Review of a three-helix minibinder against the AtuA-like ferredoxin-fold domain

The target is an AtuA-like ferredoxin-fold domain-containing protein from bacteria, and the binder is a 94-residue helical minibinder. Structures and outcomes alike are computed, not measured: whether a swap strengthened, weakened or preserved binding was judged by calculation, and real binding remains unknown.

Target sequence: MKLWEIAHSRTGDKGNISNVSLIAYDAKDFEMLKEKVTPERVKEHFKGMVHGDVVRYELPNIHALNFVMYAALGGGVTRSLSVDMHGKGLSSYLLDMEI

Starting binder sequence: SESLSLMDAFEKDPQIVFEIFQTIYGFIADLGRREDNLEETIKTLRNIIDYLEQFREKAENDEKYRAAVEEIDEIIEEFRRALEKVEERRRRRQ

The predicted pose of the binder on its target:
Amino acid sequence: MKLWEIAHSRTGDKGNISNVSLIAYDAKDFEMLKEKVTPERVKEHFKGMVHGDVVRYELPNIHALNFVMYAALGGGVTRSLSVDMHGKGLSSYLLDMEI
Amino acid sequence: SESLSLMDAFEKDPQIVFEIFQTIYGFIADLGRREDNLEETIKTLRNIIDYLEQFREKAENDEKYRAAVEEIDEIIEEFRRALEKVEERRRRRQ
């Protein structure tokens, strides 16, 4: 199943750091998100676009995860990711993950 | 699974936490426009404020983070205003 079926996502950027939220529509699905959407899977899913570390933070009170990503490409993280994902944001790309 | 807590993010760099909540604020603002989501939006906003109150308590009691208190208070106020608006819409829905 696709992540967009059970969760929503938004991207935030400031400086050379990107963060992508992943919030389950239903609290019962939060444990599945934690199990399936690991930092390693996210890094592989963004392979070729994000070259730095992916760190996952939990916000269990709102059944959410947040992925903080560091990518050191020429011209900064936001610009490089934009070029590689033209017409598609980080959150839209994440939501297309099959689990 | 290899997750860090949001408190771990705060201890590393409070700015990480502020950026995460700004991203979540954008989502909540969109969600709050939909009347069929009012109860869940209220619950989510209350939980966010509770999170922020924990960071405020840590920051005001530790000199290392004392400078963050003002920004935490500004963020709390933004979410409190959002909560008030959604609660008012719920009261008028009936």

In the starting model, the binder covered the target's strands and the loop around I62. Its N-terminal loop ran beside target residues 55 to 58, with L4 sharing backbone hydrogen bonds with R56 and E58. In helix 1, L6 and A9 met Y57. Helix 2 crossed the centre: E19 paired with K14, T23 sat by R10, T11 and N19, F27 lay on H8, R10 and I23, and D30 formed a salt bridge with R10. Helix 3 brought T44 and I48 to I62, N47 to the backbone of N61, and Y51 to L59 and N61.

The first mutant carried L6Y in helix 1, with Q15R and E19Q in helix 2. L6 had packed on the target's Y57 and L59, Q15 had only brushed K14, and E19 had held K14 through a salt bridge. Predicted binding was weaker, so the starting design stayed the working design. Y6 kept L59 but not Y57, R15 found no steady partner, and Q19 gave up the salt bridge while gaining hydrogen bonds to N19. A bulky ring may simply fit less well than leucine at position 6, though three swaps were made at once.

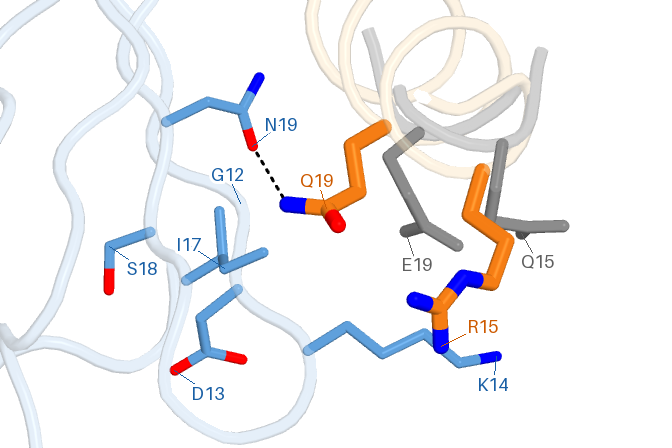
Close-up of E19Q and Q15R, with the old side chains gray, the new ones orange and the target's K14, I17 and N19 among the residues in blue. The close-ups each come from a single predicted structure, whose polar contacts are dashed; a bond that most other predictions lack is treated as absent in the text.

The next mutant combined A9G in helix 1 with T44L in helix 3. A9 had packed on Y57, and T44 on I62. The result was a predicted gain, and this became the working design. G9 now only grazed Y57, L44 still lay on I62, and the binder's I16 picked up V68. Leucine probably offers I62 more greasy surface than threonine did, but the two swaps were not separated.

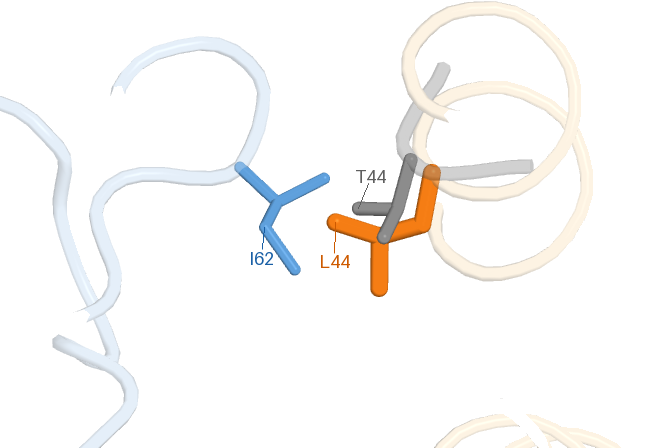
Close-up of T44L beside the target's I62.

I20N and I48T came next, in helices 2 and 3. I20 had lain against Y57, L59, N66 and V68, and I48 against I62. Predicted binding was much weaker, and the mutant was dropped. N20 kept only N66, now with a hydrogen bond, while T48 scarcely reached I62 and I16 lost V68. Thinner nonpolar contact with I62 is a likely contributor, though the pair cannot be split.

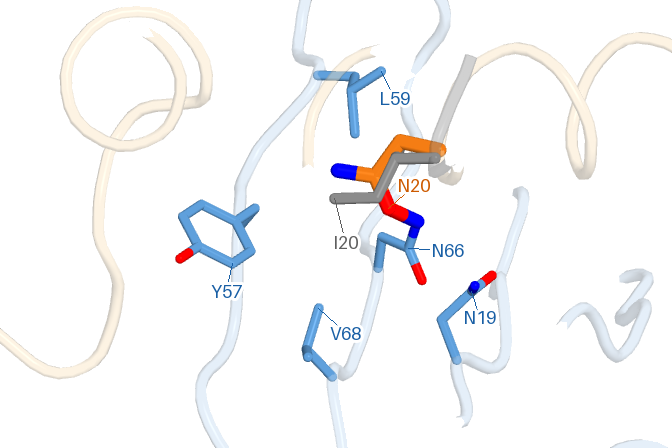
Close-up of I20N near the target's N19, Y57, L59, N66 and V68.

Then S5T in the N-terminal loop was paired with F27A in helix 2. S5 had made only light contact with Y57, whereas F27 had covered H8, R10 and I23. Predicted binding improved, and the mutant became the working design. A27 merely grazed F27's old partners, and T5 lightly touched Y57 and E58. Nearby, T23 gained packing on N19 and D30 a hydrogen bond to H8. The smaller alanine may have given its neighbours room to settle.

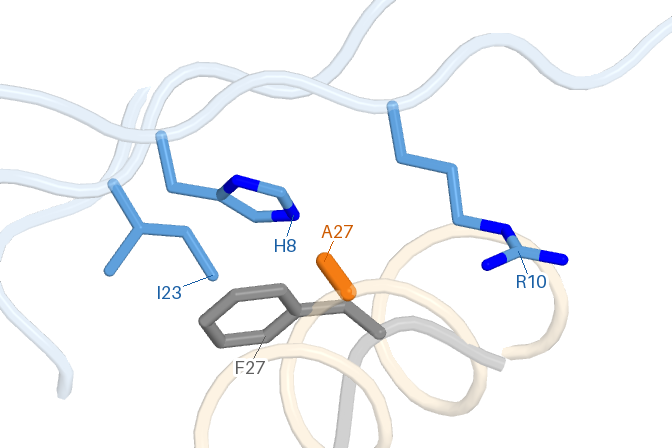
Close-up of F27A near the target's H8, R10 and I23.

Another mutant joined G9W in helix 1 to L31S in helix 2. G9 had scarcely met Y57, while L31 had packed on H8, I23 and Y25. There was a large predicted loss, and the working design was kept. The model gave no reliable placement for either new side chain, so new contacts cannot be read. Small, polar serine is a poor stand-in for leucine's greasy surface, which may explain part of the loss.

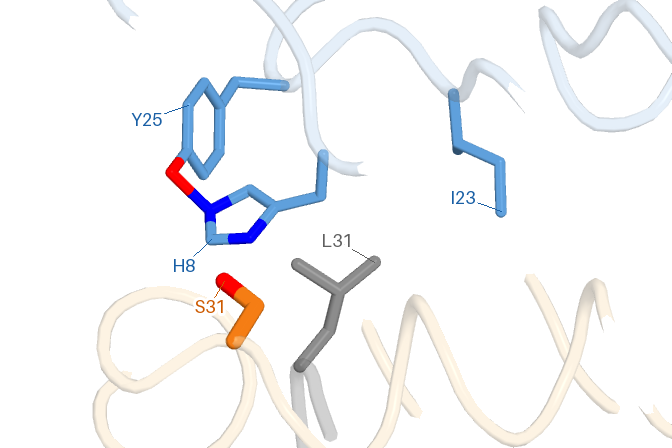
Close-up of L31S near the target's H8, I23 and Y25.

L6W, I20Y and I24N were tried together. L6 had covered Y57 and L59; I20 had covered Y57, N66 and V68; I24 had covered L59 and I62. Predicted binding was greatly reduced, and the mutant was set aside. Again the modelled placement was too uncertain to interpret. Putting polar asparagine where isoleucine had faced L59 and I62 is one plausible problem among three swaps.

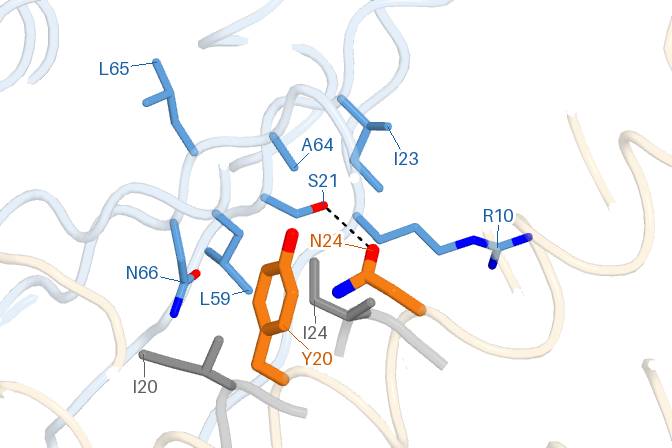
Close-up of I20Y and I24N near the target's I23, L59 and N66.

I24V in helix 2 was then combined with L44K and I48R in helix 3. I24 had packed on L59 and I62, L44 on I62 and H63, and I48 on I62. Predicted binding fell sharply, leaving the working design in place. V24 made only light contacts. K44 packed on I23 and I62 and its side chain hydrogen-bonded to the backbone of A24, while R48 stayed on I62. L31 lost I23, and Y51 lost L59. Two positive charges probably suit the greasy surroundings of I62 poorly.

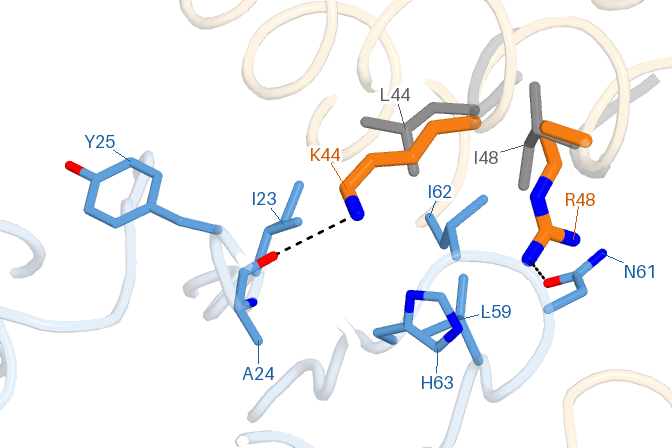
Close-up of L44K and I48R near the target's I23, A24, I62 and H63.

S3I in the N-terminal loop and Y51W in helix 3 followed. S3 had hydrogen-bonded to R56, and Y51 had packed on L59 and N61. This mutant showed a predicted loss and was not carried forward. I3 found no steady partner, and W51 kept N61 but not L59. The neighbouring L4 lost V55, Y57 and its backbone bond with R56. That loss of greasy contact at L4 may have mattered, although either swap could be responsible.

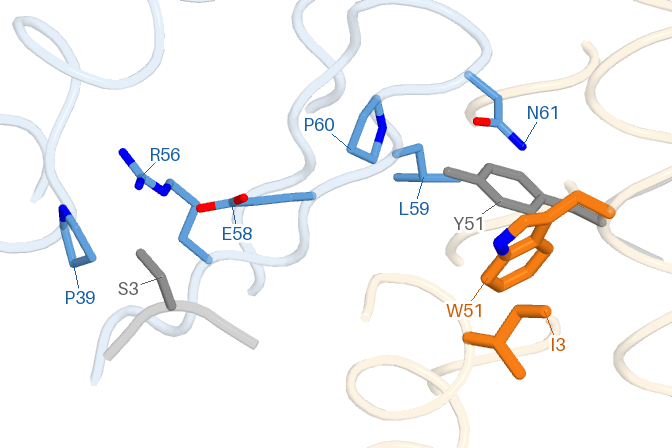
Close-up of Y51W and S3I near the target's R56, E58, L59, P60 and N61.

The next mutant held G9L, I16V and I20T. G9 had just brushed Y57, I16 had packed on I17, Y57 and V68, and I20 on Y57, N66 and V68. Predicted binding was essentially unchanged, and the working design stayed. L9 now packed on Y57. V16 kept I17 and V68, while T20 kept only N66, adding a hydrogen bond. The new contact at L9 may have offset the surface given up at positions 16 and 20.

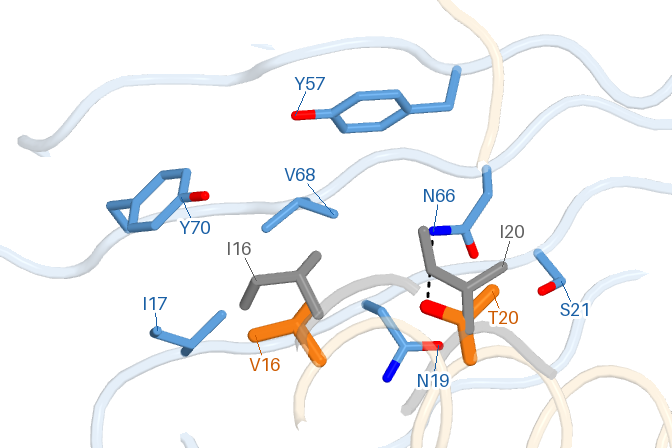
Close-up of I20T and I16V near the target's I17, Y57, N66 and V68.

D30E in helix 2 was paired with D50S in helix 3. D30 had joined H8 through a hydrogen bond and R10 through a salt bridge; D50 had no steady target contact. Predicted binding was about the same, so nothing was carried forward. E30 reproduced every contact of D30, and S50 still met nothing. Glutamate keeps the negative charge opposite R10, which probably accounts for the tolerance.

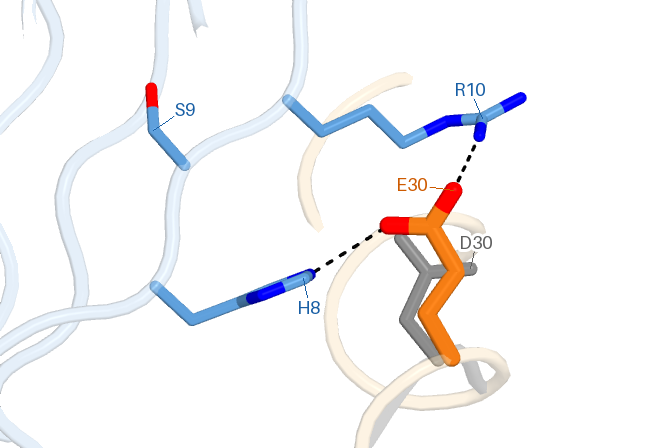
Close-up of D30E near the target's H8, S9 and R10.

Next came E2N in the N-terminal loop, L6F in helix 1 and L31K in helix 2. E2 had packed on P39 and shared a backbone bond with R56, L6 had covered Y57 and L59, and L31 had covered H8, I23 and Y25. A large drop in predicted binding followed, and the mutant was dropped. N2 kept its contacts and its side chain added a hydrogen bond to the backbone of V54. F6 lost Y57, and K31 lost I23. Charged lysine is a doubtful match for greasy I23, though position 6 changed too.

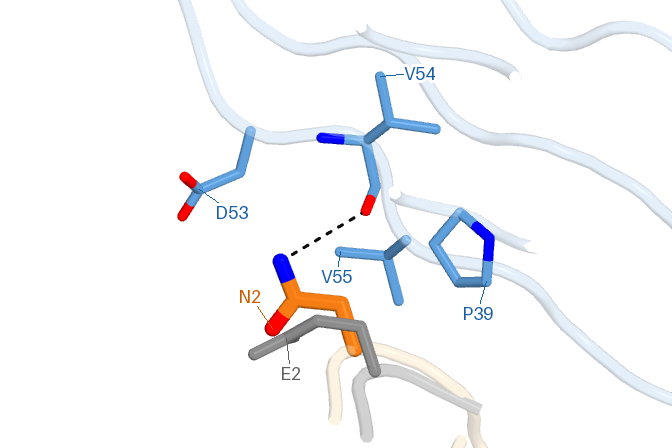
Close-up of E2N near the target's P39, V54 and V55.

L6I was then combined with D30E. L6 had packed on Y57 and L59, while D30 held H8 and R10 as before. Predicted binding was again nearly unchanged, and the working design stood. I6 and E30 kept all those contacts, although I24 lost L59 and the binder's E40 lost its hydrogen bond to H63. Isoleucine is close to leucine in size and greasiness, a likely reason it was accepted.

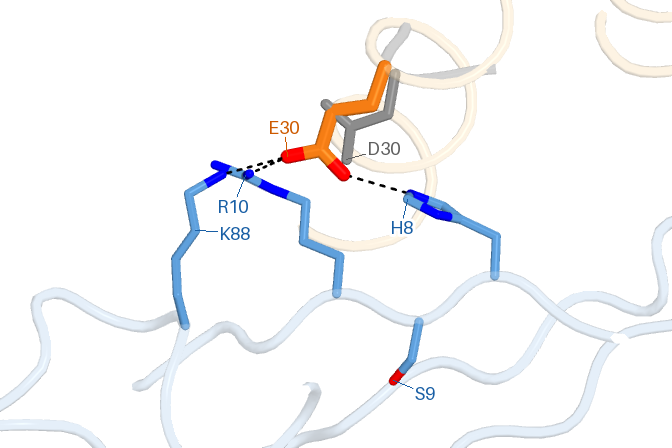
Close-up of D30E near the target's H8, R10 and K88.

S3E in the N-terminal loop was joined by L31H in helix 2. S3 had hydrogen-bonded to R56, and L31 had lain on H8, I23 and Y25. Predicted binding was far weaker, and the mutant was set aside. E3 formed a salt bridge with R56 but also came close to the like charge of E58. H31 kept H8 and Y25 but not I23, and L4 lost its backbone bond with E58. Histidine, more polar than leucine, may serve I23 poorly.

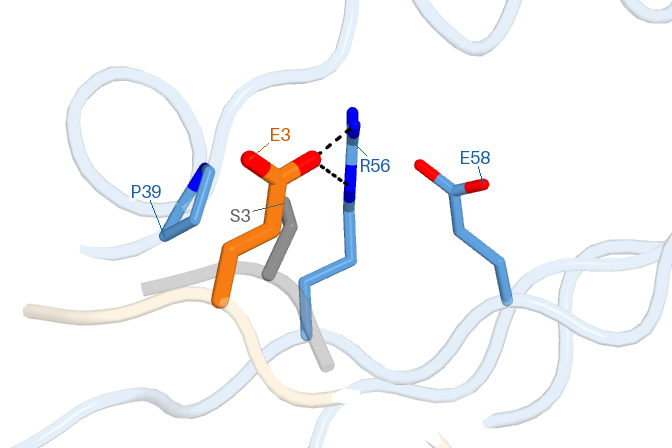
Close-up of S3E near the target's P39, R56 and E58.

The following mutant brought together S3P in the loop, I20V in helix 2 and E40Y in helix 3. S3 had hydrogen-bonded to R56, I20 had packed on Y57, N66 and V68, and the binder's E40 had hydrogen-bonded to H63. Predicted binding was stronger, and this became the working design. P3 only grazed E58, and V20 rested on N19 and N66. Y40 kept the bond to H63, packed on H63 and Y25, and added a side-chain hydrogen bond to the backbone of A24. Tyrosine's mix of ring and hydroxyl plausibly suits this polar and aromatic corner, but the gain belongs to the trio.

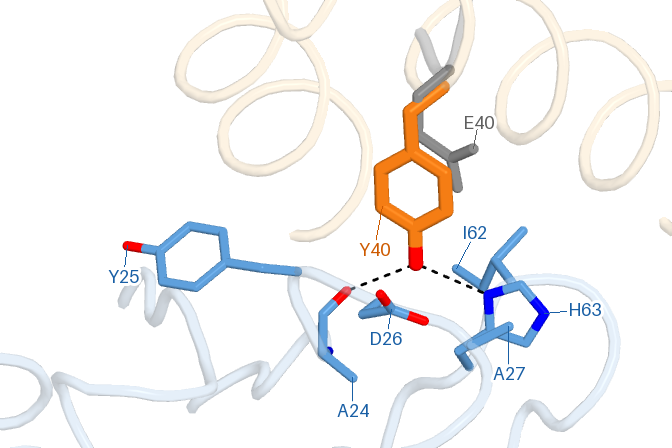
Close-up of E40Y near the target's A24, Y25, I62 and H63.

L4V and T23I were tested next. L4 had packed on Y57 and shared a backbone bond with E58; T23 had packed on R10, T11 and N19 and hydrogen-bonded to N19. Predicted binding was reduced, so the working design was retained. V4 kept both of L4's contacts. I23 packed on R10 and G12 but lost T11 and N19. Isoleucine has no hydroxyl with which to replace the bond to N19, a probable part of the cost.

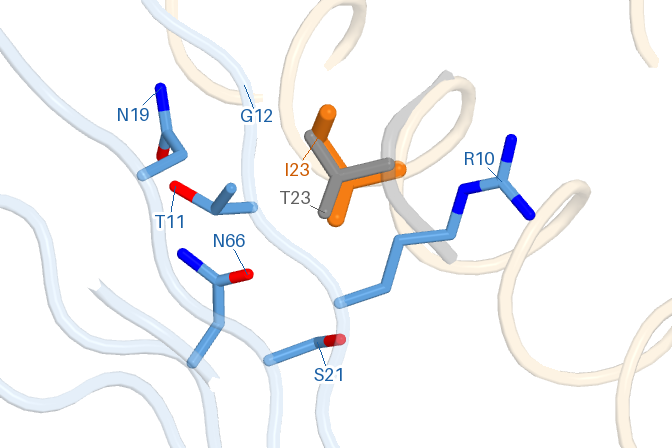
Close-up of T23I near the target's R10, T11, G12 and N19.

A27K in helix 2 was paired with Y40F in helix 3. A27 had packed on I23, and Y40 had held A24, Y25 and H63. Predicted binding was much reduced, and neither swap was kept. K27 packed on H8, S9 and R10, and its side chain hydrogen-bonded to the backbone of S9. F40 packed on H8 and Y25 but lost both hydrogen bonds. The missing hydroxyl at position 40 may be one cause; the pair leaves its share unknown.

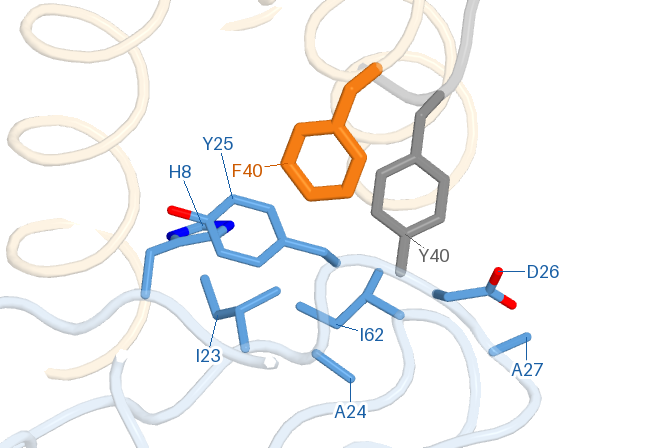
Close-up of Y40F near the target's H8, A24, Y25 and I62.

L4F in the loop was then combined with L31N in helix 2. L4 had packed on Y57 with its backbone bonded to E58, and L31 had covered H8, I23 and Y25. The outcome was a large predicted loss, and the working design stayed. F4 kept its contacts and added V55, whereas N31 retained only H8. A27 also lost I23, and D30 lost H8. Since contact at position 4 did not shrink, the greasy surface lost at position 31 is the likelier cause.

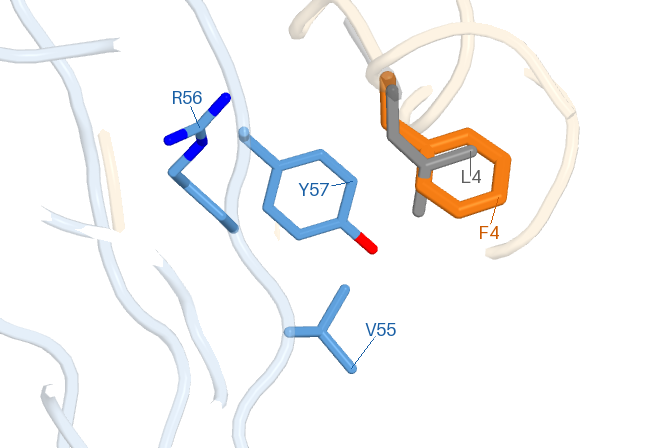
Close-up of L4F near the target's V55, R56 and Y57.

L6I and G9L shared the next mutant, both in helix 1. L6 had packed on Y57 and L59, while G9 had barely reached Y57. Predicted binding held about level, and nothing was carried forward. I6 kept both partners and L9 packed on Y57, but I16 lost I17 and D30 no longer packed on R10. These small losses may have balanced the added contact.

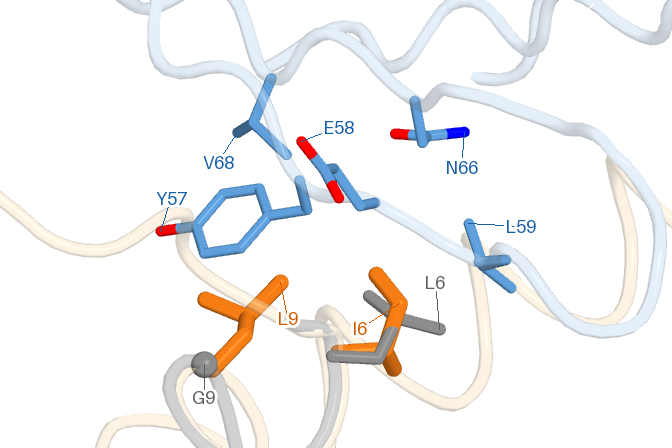
Close-up of L6I and G9L near the target's Y57, L59 and V68.

I16V and E19H were also tried together in helix 2. I16 had packed on I17 and V68, and E19 on K14. Predicted binding was virtually unchanged, and the working design remained. V16 kept V68 but lost I17, while H19 stayed on K14 and added a hydrogen bond. Histidine can still offer K14 a polar partner, which may be why the swap was tolerated.

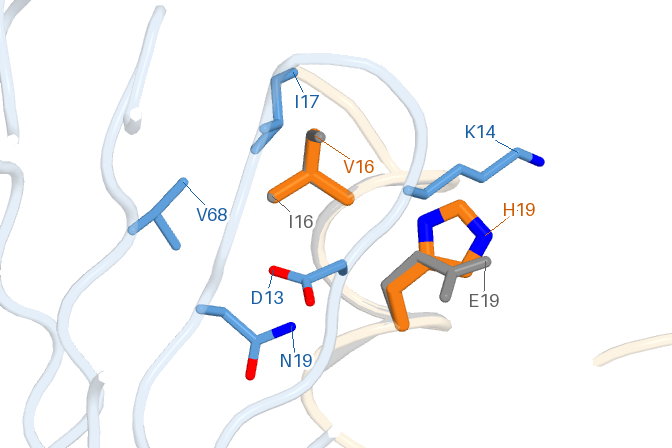
Close-up of E19H and I16V near the target's K14, I17 and V68.

The best design overall was therefore the mutant that introduced S3P, I20V and E40Y, on top of the earlier A9G, T44L, S5T and F27A. Its predicted binding is far stronger than that of the start, and its interface is modelled with confidence.

Final binder sequence: SEPLTLMDGFEKDPQIVFEVFQTIYGAIADLGRREDNLEYTIKLLRNIIDYLEQFREKAENDEKYRAAVEEIDEIIEEFRRALEKVEERRRRRQ

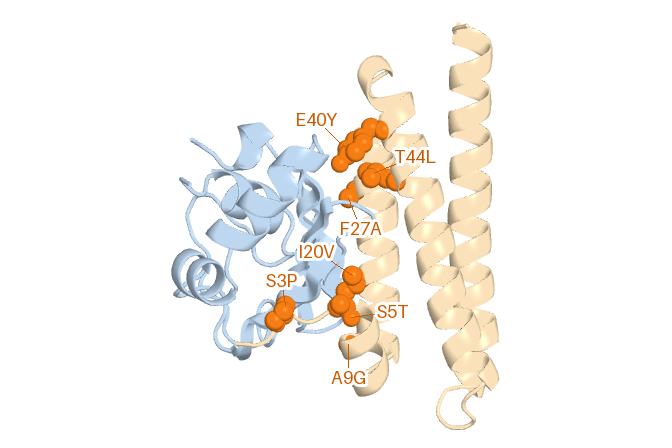
The whole final complex, with the target pale blue, the binder pale orange and the side chains that differ from the start shown as orange spheres.

For this target, the predictions favor a greasy helix 2 flanked by a few well-placed polar groups. Position 31 gives the most consistent signal: leucine covers H8, I23 and Y25, and every mutant replacing it with serine, lysine, histidine or asparagine fared far worse, though always with other swaps present. Position 6 favors leucine or isoleucine against Y57 and L59; mutants with aromatic rings there lost ground. Around I62, keep I24, L44 and I48 nonpolar, and avoid lysine or arginine in helix 3. Position 20 is more forgiving, since valine and threonine appeared in mutants that held or improved.

The polar contacts need matching partners. Keep a negative charge at position 30 for H8 and R10, where aspartate and glutamate performed alike. Threonine at 23 is the safer choice beside N19, and tyrosine at 40 suits A24, Y25 and H63 better on present evidence than phenylalanine, although that comparison also included A27K. Position 19 needs no fixed charge: histidine was accepted opposite K14. Keep position 27 small. At position 9, glycine and leucine both look workable, while tryptophan is a risk. In the N-terminal loop, L4 is worth keeping on Y57, and proline at 3 is compatible with the best design. These are leads rather than proofs, because swaps were always tested in groups.